# Recognition of the repressor CsoR by a helical minibinder

A methionine next to the C terminus of CsoR, a copper-sensing transcriptional repressor from Oscillospiraceae, lies where all three helices of a 76-residue minibinder meet the target. The rest of the site is largely helical, with nonpolar side chains set among charged ones. All structures and binding effects described here are computed, not measured.

Target sequence: MSEHKCECCGRKKVRSEEEYKRLLNRLSRIEGQVRGIKAMVEESAYCPDILTQCAAVNAAMNAFSRELLTNHIRTCVADDIRAGRDETIDELAATLQKLMK

Starting binder sequence: SRELAAMFIEPAFDLFLEAANDSFAAGDDEVGRNFARAIQRLAQAIEDDPHYDDRFDALVERARRRLRRIKRRYGQ

Predicted structure:
Amino acid sequence: MSEHKCECCGRKKVRSEEEYKRLLNRLSRIEGQVRGIKAMVEESAYCPDILTQCAAVNAAMNAFSRELLTNHIRTCVADDIRAGRDETIDELAATLQKLMK
Amino acid sequence: SRELAAMFIEPAFDLFLEAANDSFAAGDDEVGRNFARAIQRLAQAIEDDPHYDDRFDALVERARRRLRRIKRRYGQ
Repeated sequence: MSEHKCECCGRKKVRSEEEYKRLLNRLSRIEGQVRGIKAMVEESAYCPDILTQCAAVNAAMNAFSRELLTNHIRTCVADDIRAGRDETIDELAATLQKLMK
Repeated sequence: SRELAAMFIEPAFDLFLEAANDSFAAGDDEVGRNFARAIQRLAQAIEDDPHYDDRFDALVERARRRLRRIKRRYGQ
């Protein structure tokens, strides 16, 4: 039976039902927002109004990414640190350094 | 972007600091020290990056200050 597993840890770890639903609900909302932007383009909406909605989608995507990373840190990374496996910190740091550019 | 990096770095420090404090408070000194080491390792990696700037410096300095306070509180 398939499990809702975080790919980054490479181990089968069941996400809580609450966490799973929250992540998918955020993505569903973003899908609707993008669909709304498409409709605005089709209706020849004023460009600044479309760009405002683009900014809202970007903000929603950033919020999703923050929650995803926070959950990863709280679960997979924290568990590795508790076990004394420091290598996971190097991986996290490398990911964050890519964002610093 | 730098804003995205700061947005993720701050909660990482917050989570590790909370975990270090909670572990020391519970008497799990080894686990607390693991989180303290993680904080320092992350801070060092950020400081060594060529794109390090005043925003990241403020985040790192705050995290190190909070860690020193936790270590002092629990005799670590």

Binder helix 1 lies against target Arg66, Leu69 and Ile73, while helix 2 runs from target Ile81 past Asp86 to Met100. Each step mutates the parent, the best design so far, and mutations carry forward only where stated. Residues cited with numbers below 60 are the binder's, and the rest are the target's.

1. With Met7 to Gln and Asp49 to Thr, the binder is predicted to grip the target about as well as the parent. Gln7, in helix 1, gives up target Asn62 but hydrogen-bonds to Arg66. The loop residue Thr49 keeps Met100 and releases Gln97. These small exchanges may offset one another.

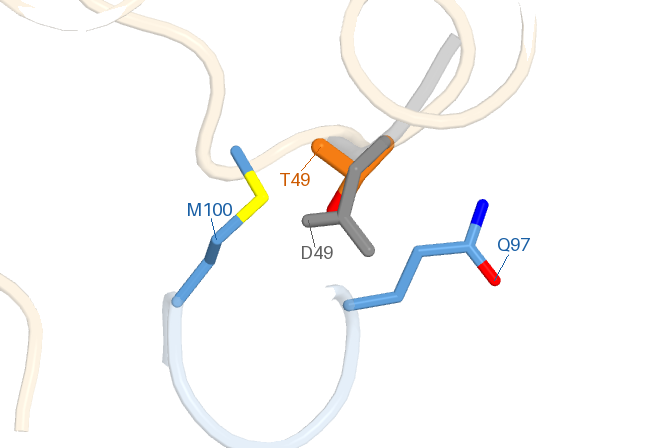
Asp49 to Thr, with the old side chain in gray, the new one in orange, and target Gln97 and Met100 in blue. The close-ups each come from a single predicted structure, whose polar contacts are dashed; the text counts only contacts that most of the models share.

2. For Phe16 to Asp and Ile46 to Tyr, the prediction is weakened binding. Phe16 reaches from helix 1 into a nonpolar patch of target Ile73, Val77, Ile81, Ile89 and Leu92. Aspartate only grazes it, and its charge is probably ill suited there. Tyr46, in helix 2, trades Met100 for Leu96 and may share the cost.

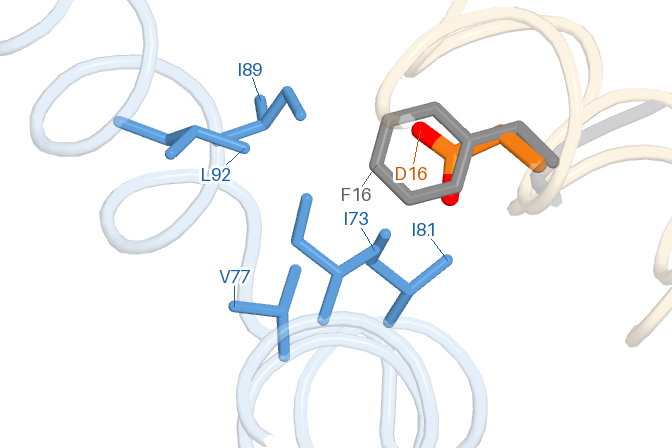
Phe16 to Asp beside target Ile73, Val77, Ile81, Ile89 and Leu92.

3. Carrying Arg37 to Leu and Ala38 to Ile, both in helix 2, the binder is severely impaired in modelled binding. The salt bridge to target Asp86 disappears, and binder Asn34 loses part of its hold on Ile81 and Arg82. Ile38 meets Ile81 and Ile89 just as alanine does, so its extra bulk may crowd a close fit.

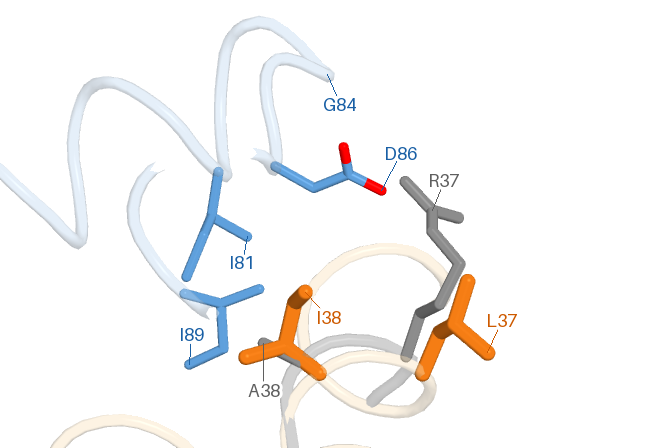
Arg37 to Leu and Ala38 to Ile near target Ile81, Asp86 and Ile89.

4. The variant with Asn34 to Ser and Phe35 to Val is expected to bind far less strongly than the parent. In the parent's helix 2, Asn34 hydrogen-bonds to the backbone of target Ile81 and Arg82, while Phe35 covers both residues and Ala78. The variant cannot be placed reliably on the target, so its contacts are unknown.

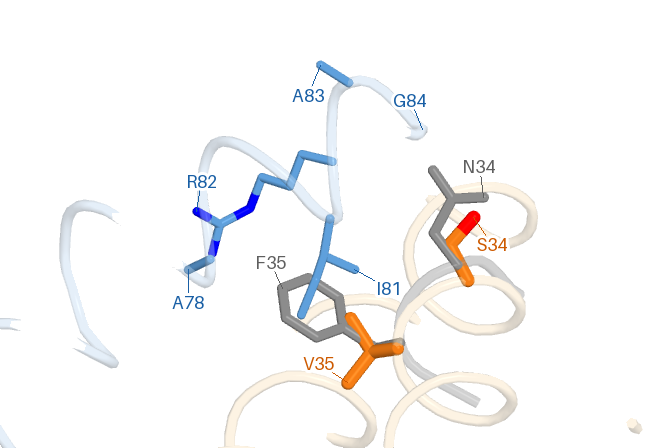
Asn34 to Ser and Phe35 to Val with target Ala78, Ile81 and Arg82.

5. With Pro11 to Leu and Phe56 to Ile, predicted binding improves. Proline scarcely reaches the target, whereas leucine rests against Arg66 and Leu69 and may also steady helix 1 by restoring a backbone hydrogen-bond donor. Ile56, in helix 3, keeps the contact with Met100. Both mutations pass into the new parent, their separate shares unknown.

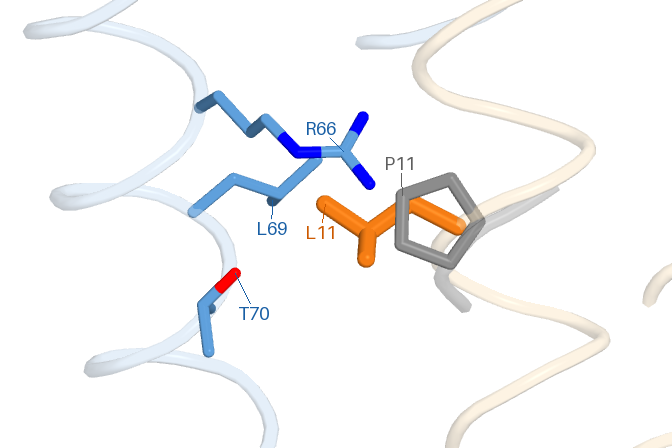
Pro11 to Leu beside target Arg66, Leu69 and Thr70.

6. The computed outcome of Phe35 to Val and Asp49 to Met is a loss of binding. Valine retains only target Ile81, and neighbouring Asn34 loses its hold on that residue. Met49 adds contacts with Ala93 and Leu96, but these apparently do not compensate.

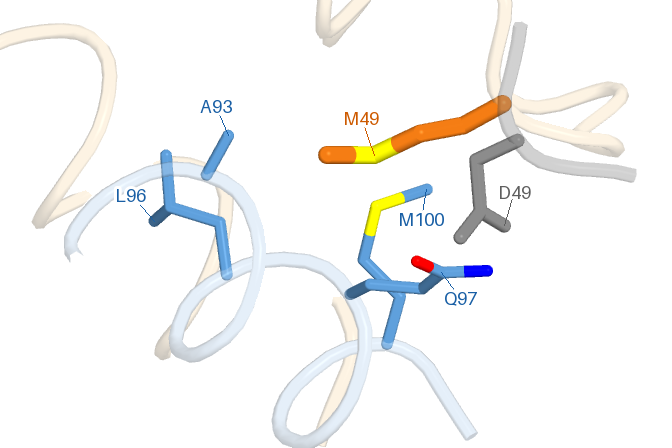
Asp49 to Met near target Ala93, Leu96, Gln97 and Met100.

7. With Arg2 to Val and Arg37 to Ile, the modelled grip on the target is worse. Position 2, at the start of helix 1, merely brushes target Leu99 and Met100 in either form. The likelier cost lies at position 37, where the Asp86 salt bridge goes, along with the nearby bond from Asn34 to Arg82.

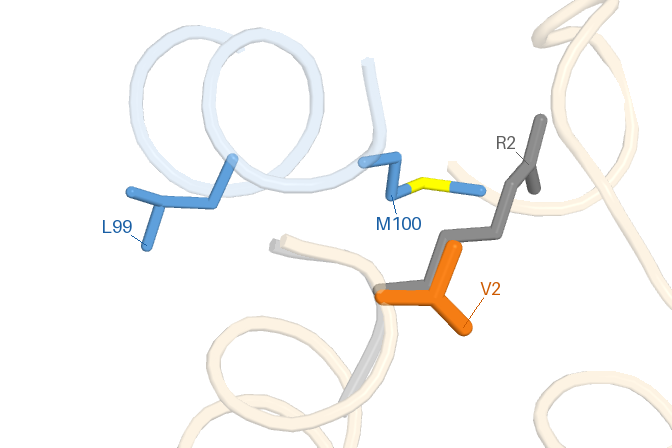
Arg2 to Val near target Leu99 and Met100.

8. For Phe16 to Lys and Asp49 to Leu, the prediction is greatly weakened binding. Lys16 keeps only target Ile81 of the nonpolar patch, and Leu49 loses Met100. Taken with step 2, this suggests that the patch disfavors a charge of either sign.

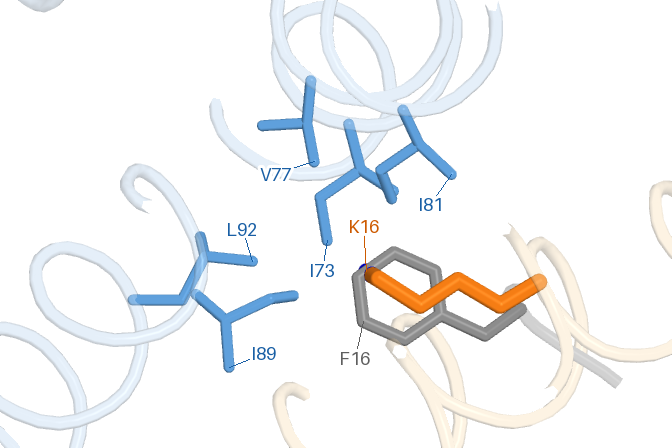
Phe16 to Lys beside target Ile73, Val77, Ile81, Ile89 and Leu92.

9. Carrying Ile46 to Tyr and Tyr52 to Val, the binder is impaired in predicted binding. Tyr46 lies against target Gln97 and Met100 while binder Asp49 loses both, as though the ring displaces the loop. Within that loop, Val52 gives up a marginal contact with Met100.

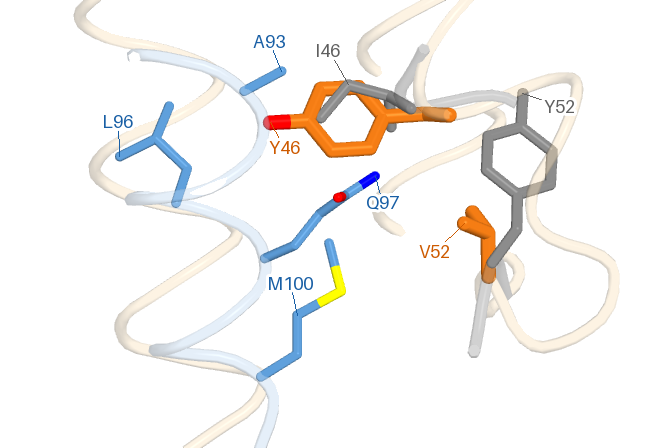
Ile46 to Tyr and Tyr52 to Val near target Gln97 and Met100.

10. The variant with Phe35 to Ser and His51 to Ile is computed to bind less strongly than the parent. The loop residue Ile51 preserves the contacts with target Met100 and Lys101. Ser35 leaves Ala78 and Arg82 and hardly reaches Ile81, which is the more plausible source of the loss.

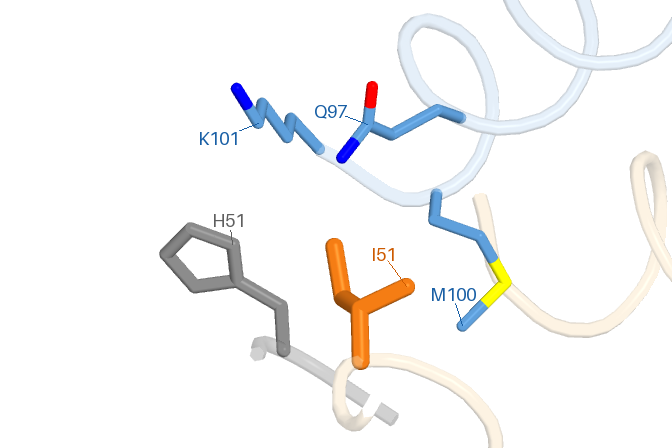
His51 to Ile near target Gln97, Met100 and Lys101.

11. With Leu11 to Phe and Ile46 to Met, predicted binding holds steady. Position 11 shifts from target Arg66 and Leu69 to Thr70 and Ile73, and Met46 adds Ala93 and Leu96. Binder Ile9, Leu15 and Phe16 lose some packing, so the interface seems to rearrange without net benefit.

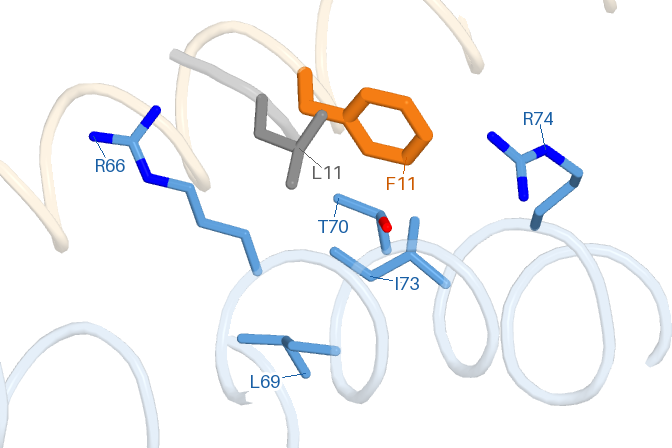
Leu11 to Phe beside target Arg66, Leu69, Thr70 and Ile73.

12. The modelled outcome of Arg37 to Asn and Leu42 to Ala is a large loss of binding. Asn37 cannot form the salt bridge to target Asp86. Leu42 spans Ile89 and Ala93, whereas alanine only skims Ile89. Helix 2 thus surrenders a charge pair and nonpolar packing together, which may explain the severity.

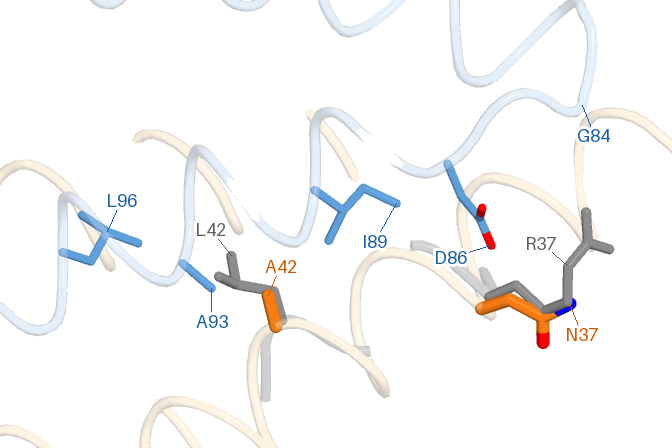
Arg37 to Asn and Leu42 to Ala near target Asp86, Ile89 and Ala93.

13. With Phe16 to Leu and Ile46 to Leu, the binder is predicted to grip the target better. The contacts do not readily explain this, since both leucines touch the target more lightly than the residues they replace. Elsewhere, binder Arg41 gains target Glu87, and Ser1 loses a backbone hydrogen bond to Leu99. This variant becomes the parent.

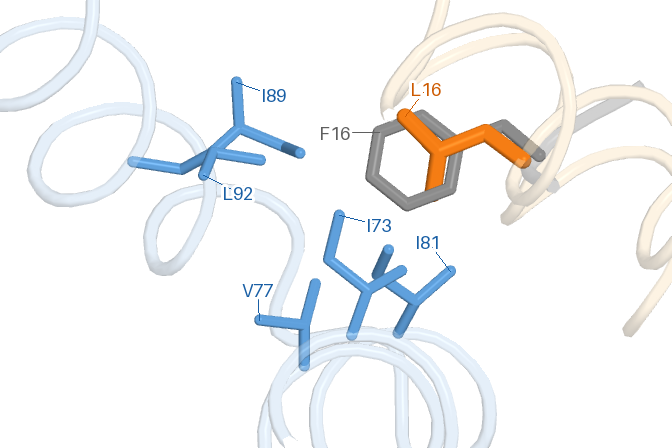
Phe16 to Leu beside target Ile73, Val77, Ile81, Ile89 and Leu92.

14. For Leu11 to Ser and Glu18 to Asp, both in helix 1, the prediction is weakened binding. Serine exchanges packing against target Arg66 and Leu69 for a hydrogen bond to Arg66. Asp18 keeps the negative charge but, being a methylene shorter, apparently cannot sustain the salt bridge to Arg74.

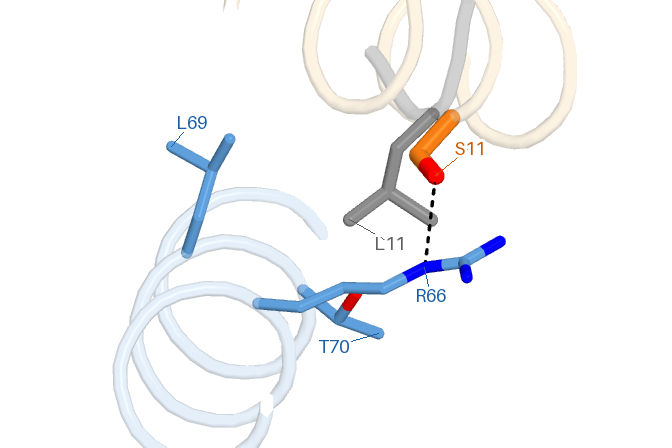
Leu11 to Ser beside target Arg66, Leu69 and Thr70.

15. Carrying Ala45 to Tyr and Ile56 to Val, the binder is essentially unchanged in computed binding. Tyr45, in helix 2, keeps its backbone hydrogen bond to target Gln97, bonds to Asp90 and meets Ala93. Val56 still reaches Met100. The added contacts bring no evident net gain.

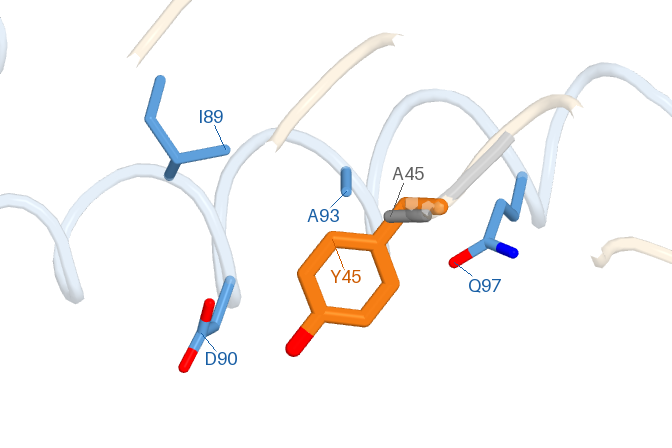
Ala45 to Tyr near target Ile89, Asp90, Ala93 and Gln97.

16. The variant with Phe35 to Asn and Arg37 to Leu is expected to bind about as strongly as the parent. Asn35 retains only target Ile81, and the Asp86 salt bridge is gone. Similar losses accompany poorer predictions in earlier parents, and the contacts do not explain the tolerance here.

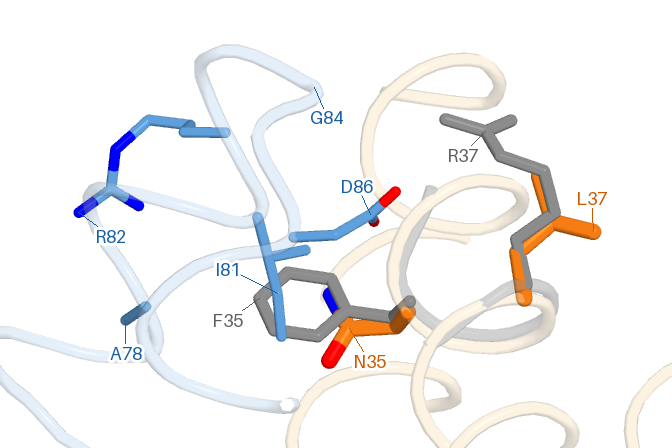
Phe35 to Asn and Arg37 to Leu near target Ala78, Ile81, Arg82 and Asp86.

17. With Phe8 to Val and Arg37 to Gln, predicted binding weakens. The Phe8 ring in helix 1 spans target Ser65, Arg66, Leu69 and Leu99, whereas valine meets only Leu69 and Leu96. Gln37 loses Asp86, but the same parent tolerates that loss in step 16, so the missing ring is the likelier cause.

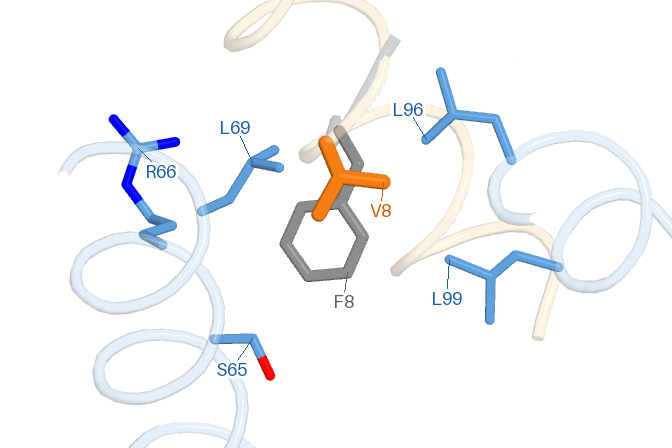
Phe8 to Val among target Ser65, Arg66, Leu69, Leu96 and Leu99.

18. The computed outcome of Arg41 to Lys and Ala45 to Leu, both in helix 2, is no real change in binding. Lysine preserves the salt bridges to target Asp86 and Asp90, suggesting that either cation serves. Leu45 adds packing against Ile89 and Ala93 and keeps the backbone bond to Gln97.

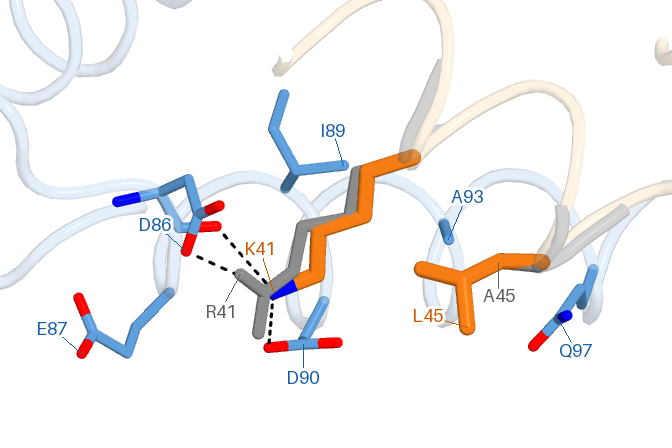
Arg41 to Lys and Ala45 to Leu near target Asp86, Ile89, Asp90 and Ala93.

The best design overall is that of step 13, which carries Pro11 to Leu, Phe16 to Leu, Ile46 to Leu and Phe56 to Ile. It is predicted to bind far better than the starting design, with a confidently modelled interface.

Final binder sequence: SRELAAMFIELAFDLLLEAANDSFAAGDDEVGRNFARAIQRLAQALEDDPHYDDRIDALVERARRRLRRIKRRYGQ

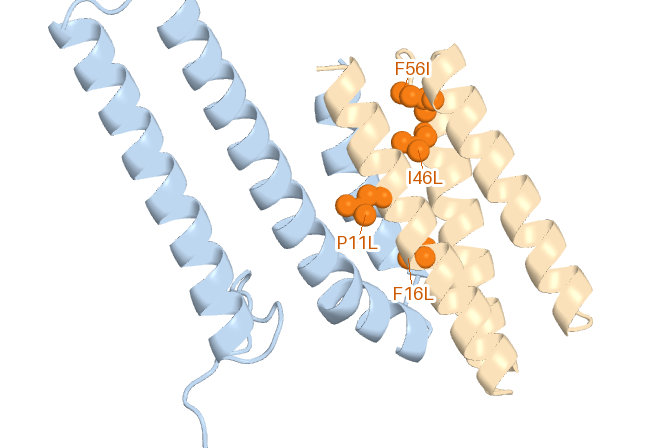
The final complex, with the target in pale blue, the binder in pale orange, and side chains that differ from the start as orange spheres.

Because the mutations come in pairs, the preferences of single positions remain inferences. On binder helix 1, the predictions favor an aromatic ring at position 8 against target Arg66 and Leu69, a sizeable nonpolar residue at 11, leucine at 16 near Ile73 and Ile81, and glutamate at 18 opposite Arg74. Near target Met100, they favor aliphatic side chains at 46 and 56.

On helix 2, they favor Asn34 against the target backbone, a small residue at 38, leucine at 42, and a cation at 41 facing Asp86 and Asp90. Phe35 and Arg37 are the safer choices, although one variant does without both, and position 45 tolerates larger side chains. The changes to avoid are charge at 16, tyrosine at 46, bulk at 38, and shortened side chains at 8, 11 and 42.